# Mutating a helical minibinder against NusG

Target, the transcription termination/antitermination protein NusG from Eubacteriales: MKKEKWYALFVESNKEKKVKQLLEKTMAQDYKIIIPTRELKERKNGKWYHKKRKLFPGYVLIKGYIDTQAYHDIKNTPGIVEVLKTNEELLTIDEKELEVLKLLIDNKDNNIGVSKLYKEDDTIQIIEGPLKGLEGYIVHVNHRKGRAKVKINFMNDERIVELGVEIVEKIQSQT

Starting binder, 79 residues: MSDLQERIISLFDQMAAYRSGEDDDQDAYERAMSEASEALKEVDSEEFFEELFARFGPNGMFGALLRYNFKHYLERAAQ

Predicted structure:
């Protein structure tokens, strides 16, 4: 039985969507090709706006069984720089990395939404959103920007990603 | 070191700062990626590619970007 795995494709700058479209036309329908995003909150003119940004700029993720023919088809797709490798073998997203990514990304639109958190003194509690249950990965919260720095491993590389948060404080009733 | 080489190192340093979380400007990071890719097409020094690999490679995006551009450099030099 063939095992499907997740791989990272490094692509030319700003070619992520084009590569995804080309792969969808070339590859069989049983491959899943995604460009993960996350929402960041930005403040303009006194109002908060949500902005979707690529989670891993320069990467397209593909799930499937990659045999010699599939590899050839991918490698020859315009805009592909490299199918990531280690020691001449294709580098897969390992199960530990994948477990975290699945909790964060594997929603309907491959997007990480804004999490709501409650801060009381020096403690942080995630009330709602993709960071719930992943509080241990948060290394810093920037209250003014509404962002959390989250330490993750991705393709054998430890990195910081910023995810959107909404900080909820005690509501003092106004009558 | 040439102005081109100094610019490329500065762009790589900028990208590295974003990945470590020291810099949080994603638009600047993506611009730096694009500019580095274009600037690398103009490099005509194998020694400079070796320096870039030693400093920023071989792993991940930086390694992949350098391998891709070094291959094209070798193709140009063979003409």
């Amino acid at each position: 039985m063939k095992k499907e795995k997740w791989y990272a494709l490094f692509v030319e700058s700003n070619k992520e969507k084009k590569v995804k479209q080309l792969l969808e036309k070339t590859m069989a329908q049983d491959y899943k090709i995604i460009i993960p995003t996350r929402e960041l909150k930005e403040r303009k003119n006194g109002k908060w706006y949500h902005k979707k940004r690529k989670l891993f700029p320069g990467y397209v993720l593909i799930k499937g069984y990659i045999d010699t023919q599939a590899y050839h088809d991918i490698k020859n797709t315009p805009g592909i720089v490299e199918v990531l490798k280690t020691n001449e073998e294709l580098l897969t997203i390992d199960e530990k990395e994948l477990e975290v990514l699945k909790l964060l990304i594997d929603n309907k639109d491959n997007n990480i939404g804004v999490s709501k958190l409650y801060k009381e003194d020096d403690t942080i509690q995630i009330i709602e959103g993709p960071l719930k249950g992943l509080e241990g990965y948060i290394v810093h919260v920037n209250h003014r920007k509404g962002r959390a720095k989250v330490k993750i491993n991705f393709m054998n590389d430890e990195r910081i990603v910023e995810l959107g948060v909404e900080i909820v404080e005690k509501i003092q009733s106004q009558t | 070191m040439s102005d081109l080489q100094e610019r490329i190192i500065s762009l790589f340093d900028q990208m590295a700062a974003y990945r470590s979380g020291e810099d949080d400007d994603q638009d600047a990071y993506e611009r730096a990626m694009s500019e580095a890719s274009e600037a690398l097409k103009e490099v005509d020094s194998e020694e400079f590619f070796e320096e870039l690999f030693a400093r920023f490679g071989p792993n991940g995006m930086f390694g992949a970007l350098l391998r891709y551009n070094f291959k094209h450099y070798l193709e140009r030099a063979a003409q």

The site has three parts. Binder helix 2 lies across the target's P57, beside its basic R38, R53 and K54. Helix 4 covers the target's F10, V81 and E82. The end of helix 1 and the following loop meet the target's K145, K149 and the strand around I160.

All structures and binding changes here are computed from predicted interfaces, not measured. Each step mutates the reference, meaning the best design so far.

## 1. E30M

Binder E30, in helix 2, forms a salt bridge with target K54 and rests against target P57. The E30M variant is predicted to bind much worse. M30 touches target S13 and P57, but the bridge is gone. Binder M33 also leaves P57, while binder Y18 gains a hydrogen bond to target R38. The new contacts apparently cannot replace those glutamate supports.

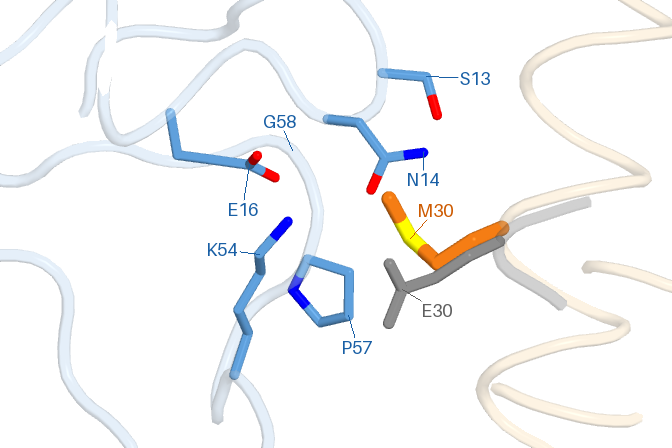
E30M near target S13, K54 and P57, with the old side chain gray, the new one orange and target residues blue. Only one of the repeated predictions is pictured each time, with dashes for its possible hydrogen bonds; the discussion ignores those that don't recur across predictions.

## 2. R67M

Binder R67, in helix 4, pairs with target E82. With R67M, the binder likely ranks alongside the reference, which stays unchanged. M67 makes no lasting contact, and binder A64 loses touch with E82. This salt bridge seems to add little, as is common where water competes for the charges.

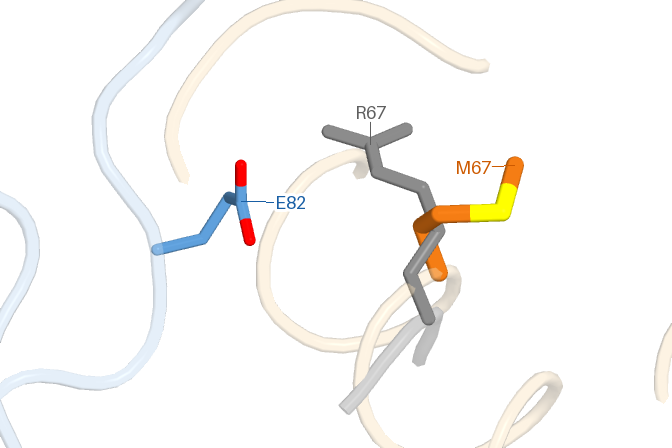
R67M beside target E82.

## 3. E6A, G60Q and Y68F

Binder E6, in helix 1, has no stable target contact. In helix 4, G60 grazes target Y59 and Y68 leans on target V81. With these mutations, the target is expected to find the binder a tighter partner, and all three carry forward.

A6 remains free and F68 keeps the V81 contact. Q60 reaches target L91 and hydrogen-bonds to the backbone of target M155. That added reach is a plausible cause, but the three effects cannot be separated.

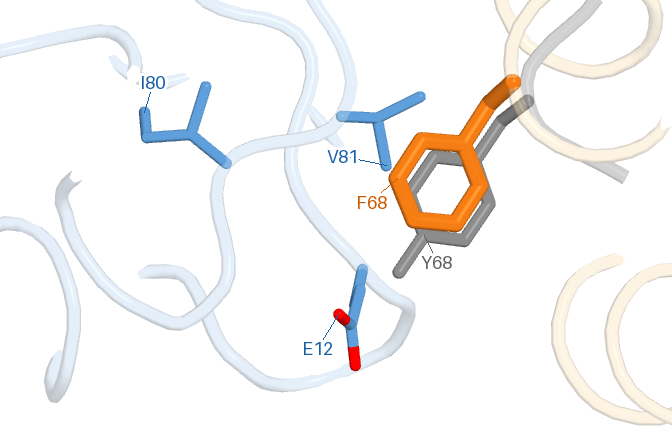
Y68F with target E12, I80 and V81.

## 4. A64K

Binder A64, in helix 4, sits against target F10 and E82. There is reason to expect that A64K makes binding much weaker. K64 touches the same residues without forming a salt bridge to E82. A long, charged side chain probably fits poorly in this close approach to an aromatic ring.

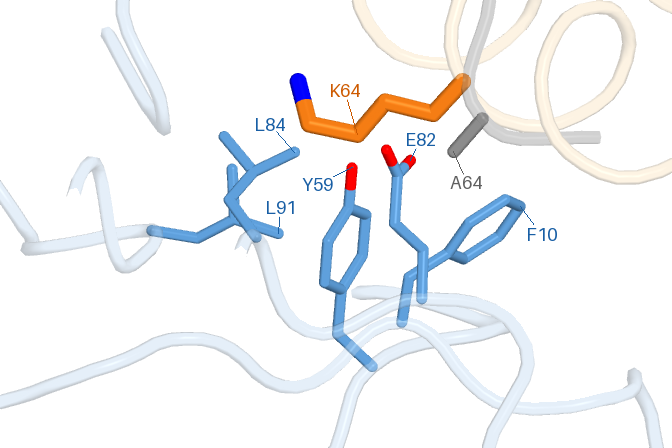
A64K among target F10, Y59, E82, L84 and L91.

## 5. R19E, Q26M and R67I

Binder R19, in helix 1, pairs with target D157, lies near target R159 and shares a backbone hydrogen bond with target I160. Binder Q26, in helix 2, hydrogen-bonds to the target's R38 and K54 backbone and touches its R53 and P57. Binder R67 pairs with target E82.

In the model, this variant engages the target far less strongly than the reference does. It cannot be placed reliably, so its contacts are unknown. Losing Q26's side-chain hydrogen bonding may contribute, though no single mutation can be blamed.

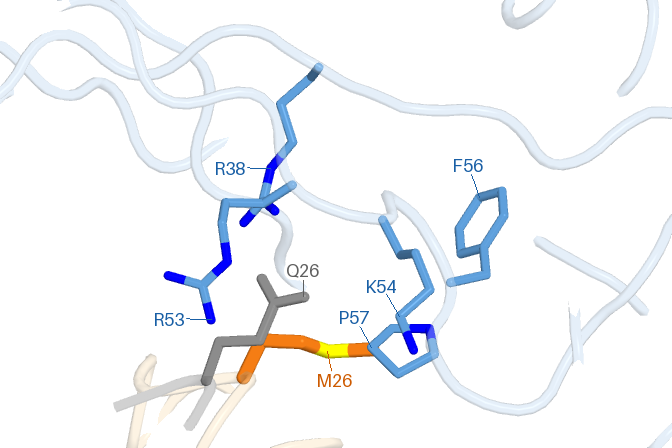
Q26M, overlaid on the earlier design's pose, near target R38, R53, K54 and P57.

## 6. D27M

Binder D27, in helix 2, forms a salt bridge with target R53. The D27M variant is predicted to bind worse. M27 finds no steady partner, suggesting that the negative charge is what makes this position useful.

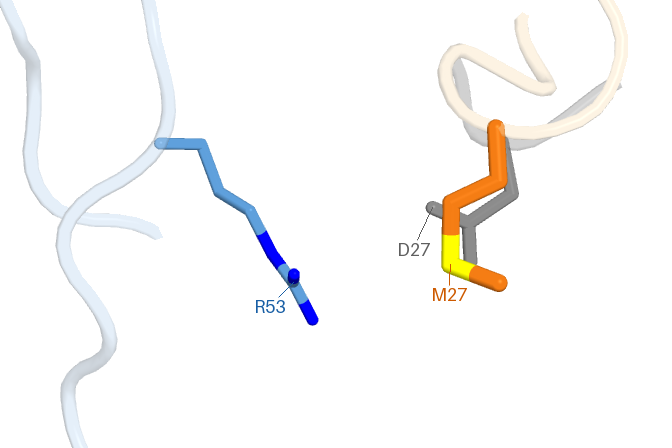
D27M beside target R53.

## 7. E30D

Binder E30 spans target K54 and P57. With E30D, the binder likely ranks far below the reference. D30 keeps the salt bridge and makes a backbone hydrogen bond with target S13, but loses P57. The backbone bond between binder R19 and target I160 also disappears. Taken with step 1, this suggests that glutamate's length and charge both matter.

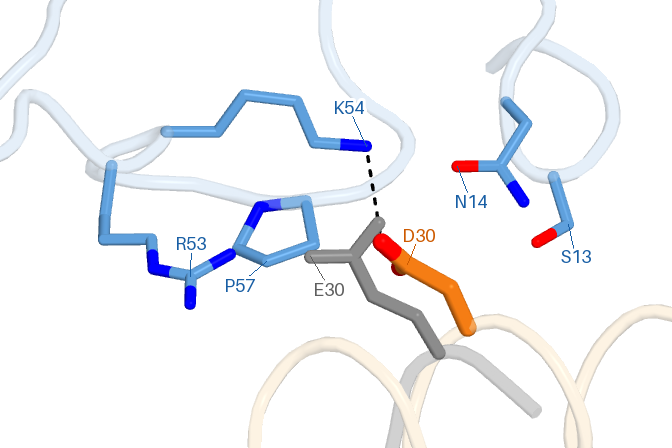
E30D with target S13, N14, R53, K54 and P57.

## 8. D27K

Binder D27 offers its carboxylate to target R53. With D27K, the target is expected to find the binder a looser partner. K27 puts a positive charge beside the arginine. Repulsion may contribute, but neutral methionine also loses ground, so the missing salt bridge is the likely common cause.

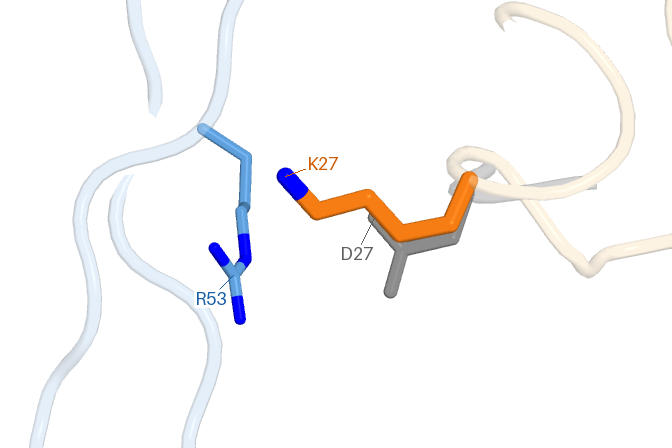
D27K beside target R53.

## 9. Y18D

Binder Y18, in helix 1, only brushes target R38. Y18D is expected to make binding much weaker. The model settles on no dependable arrangement, and the slight original contact does not explain so large a loss. The ring may support the binder's own fold.

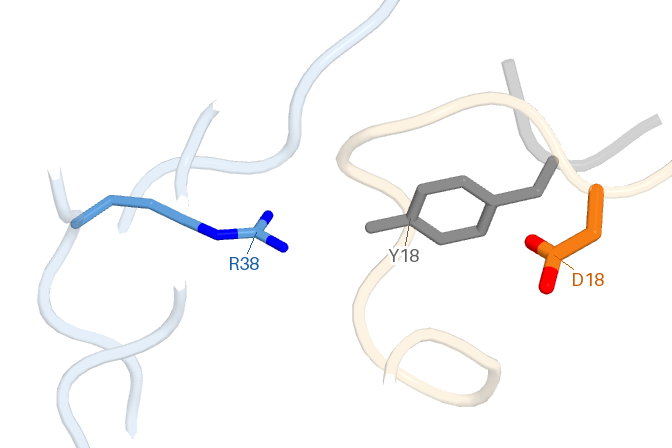
Y18D beside target R38.

## 10. R19L

Binder R19 lies near both the acidic D157 and the basic R159 of the target, with its backbone bonded to target I160. In the model, the R19L variant engages the target more strongly than the reference does, and replaces it.

L19 gives up the salt bridge but keeps the backbone bond, and binder Q60 gains a backbone hydrogen bond with D157. That bond and relief from R159 repulsion plausibly outweigh the lost pairing.

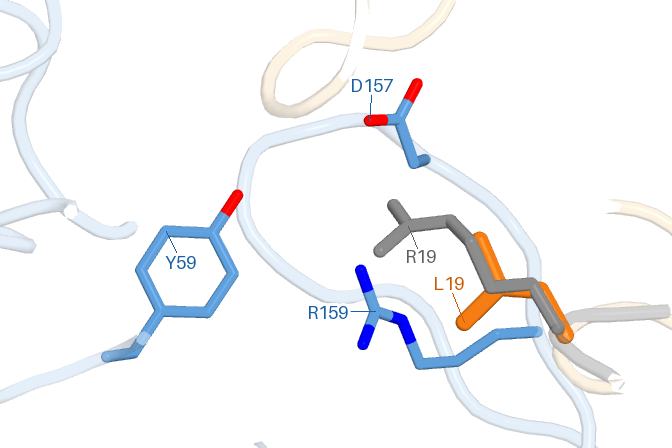
R19L with target Y59, D157 and R159.

## 11. L19W, E30F and A64Q

Binder L19 holds the backbone bond to target I160, and A64 meets target F10 and E82. Binder E30 now contacts the target's S13, K54 and P57, close to its acidic E16. The triple variant is predicted to bind much worse. Its placement is too uncertain to read contacts from. Earlier losses at positions 30 and 64 make both suspects, but the tryptophan could also contribute.

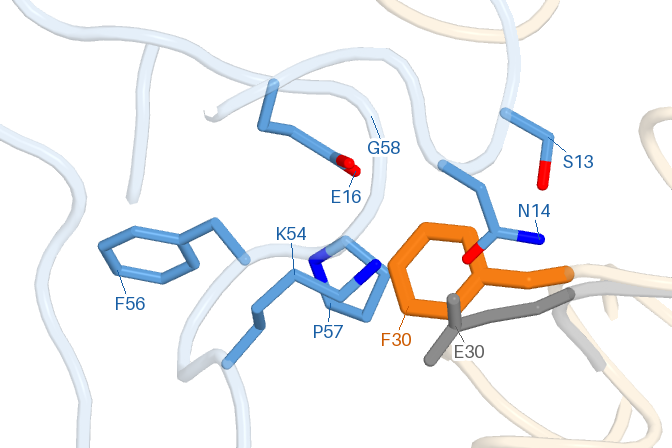
E30F, overlaid on the earlier design's pose, near target S13, E16, K54 and P57.

## 12. S34A

Binder S34, in helix 2, skims target S13. With S34A, the binder likely ranks level with the reference, so serine stays. A34 makes equally faint contact, and the hydroxyl appears dispensable.

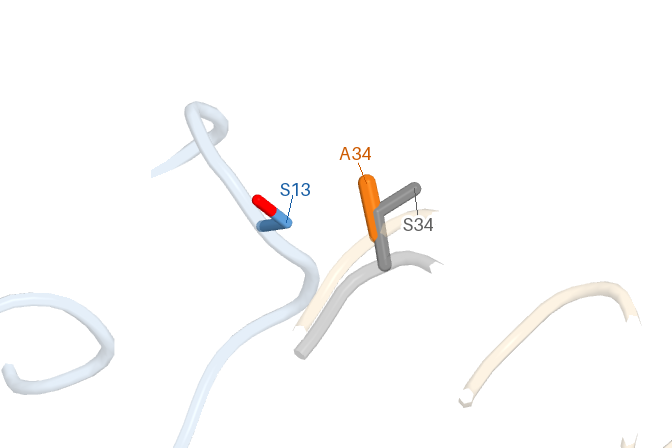
S34A beside target S13.

## 13. Q60I

Binder Q60 lies against target L91, M155 and D157, with a backbone hydrogen bond to the last. With Q60I, the target is expected to find an essentially unchanged partner, and glutamine stays. I60 touches target L84 instead, so a new hydrophobic contact may offset those lost.

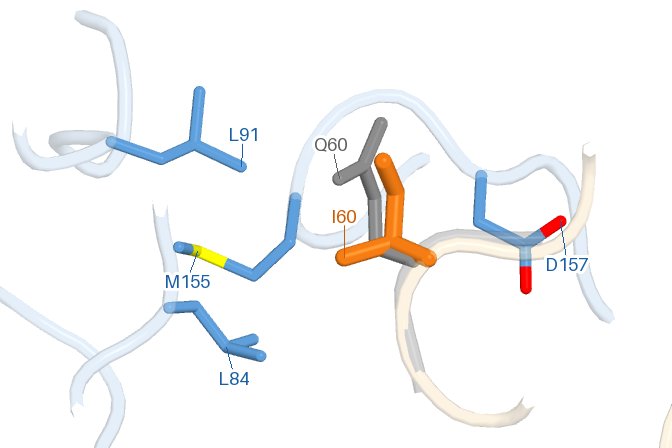
Q60I among target L84, L91, M155 and D157.

## 14. D27E, Q60L and F68Y

Binder D27 pairs with target R53, Q60 contacts target L91, M155 and D157, and F68 touches target V81. There is reason to expect that these mutations together weaken binding.

E27 keeps the salt bridge and also lies against R53, and Y68 retains V81. L60 keeps L91 and M155 but loses D157, while binder E30 is no longer close to target E16. The lost D157 contacts or the restored hydroxyl at 68 could matter, but the contacts single out no cause.

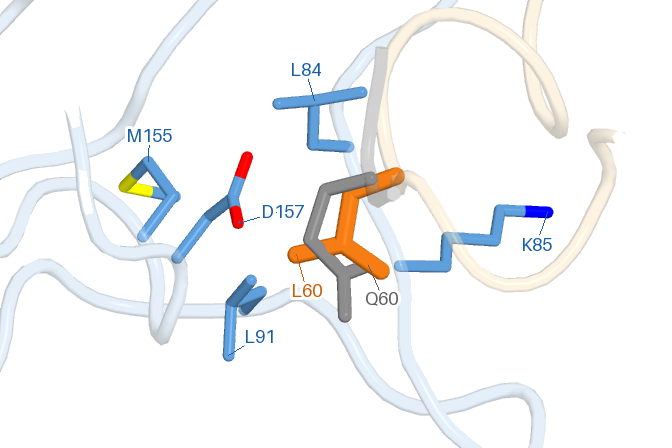
Q60L among target L84, K85, L91, M155 and D157.

## 15. L65D

Binder L65, in helix 4, rests on target F10. In the model, the L65D variant engages the target less strongly than the reference does. D65 still touches F10, but a carboxylate is costly to strip of water and probably suits the ring less well than leucine.

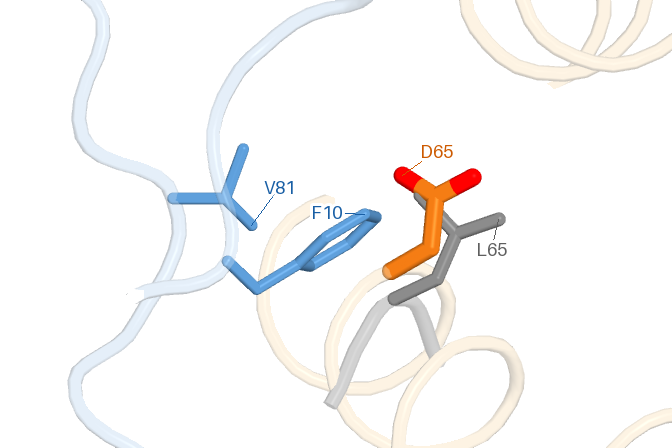
L65D with target F10 and V81.

## 16. Y29H

Binder Y29, in helix 2, lies against target P57. The Y29H variant is predicted to bind better and becomes the reference. H29 keeps the proline contact, and binder E30 no longer sits near the like-charged target E16. A smaller ring or reduced repulsion may help, although the same E16 change accompanies a loss in step 14.

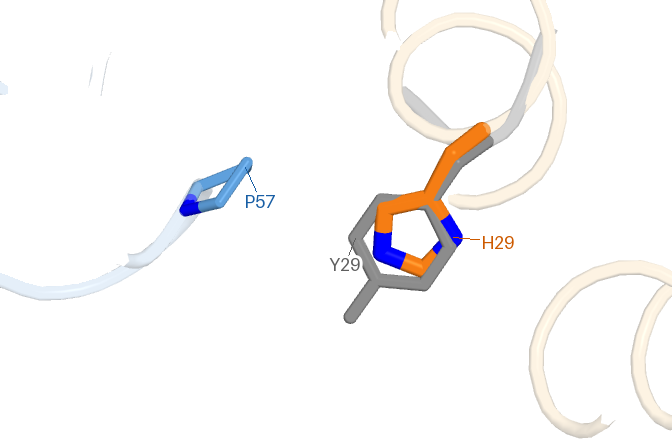
Y29H beside target P57.

## 17. D24T

Binder D24, in the loop after helix 1, pairs with target K145 but lies near the acidic target E162. With D24T, the binder likely ranks alongside the reference, so aspartate stays. T24 touches E162 and has neither charge interaction. The lost attraction and lost repulsion may roughly cancel.

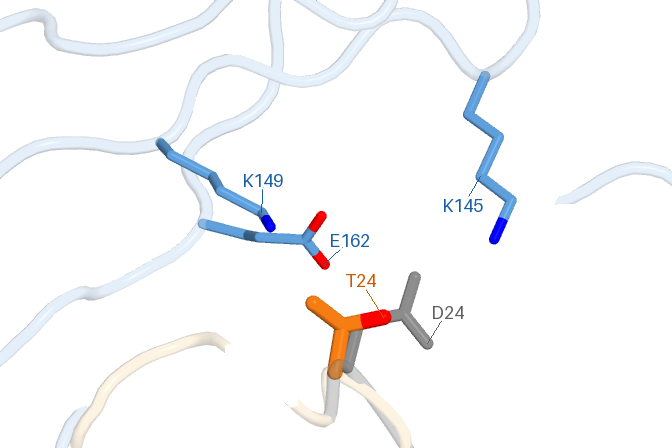
D24T with target K145, K149 and E162.

## The resulting design

The best design carries E6A, R19L, Y29H, G60Q and Y68F. It is predicted to bind far better than the start, with a confidently modelled interface.

Final sequence: MSDLQARIISLFDQMAAYLSGEDDDQDAHERAMSEASEALKEVDSEEFFEELFARFGPNQMFGALLRFNFKHYLERAAQ

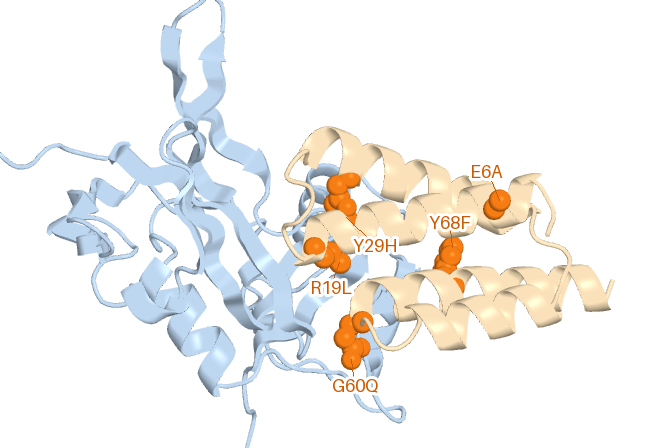
The final complex, with the target pale blue, the binder pale orange and side chains that differ from the start as orange spheres.

## What this target wants

On binder helix 2, the predictions favor acids facing the target's basic patch: aspartate at 27 for R53, and especially glutamate at 30, which reaches both K54 and P57. Histidine is preferred to tyrosine at 29. Binder Q26 supplies hydrogen bonds here, though it is never mutated alone.

On helix 4, they favor nonpolar residues over target F10, with a small alanine at 64 and leucine at 65. Binder M33 and M61 also cover that ring but are untested. Position 60 accepts glutamine or isoleucine, and F68 is supported only as part of a group. On helix 1, leucine is preferred to arginine at 19, keeping the backbone bond to target I160 without placing a charge near target R159.

The predictions argue against shortening or neutralizing binder E30, removing or reversing the charge at 27, putting charges against target F10, and replacing binder Y18 with aspartate. Binder positions 24, 34 and 67 tolerate the substitutions tried, even though two lose salt bridges, so a charge pair's predicted value depends on its surroundings.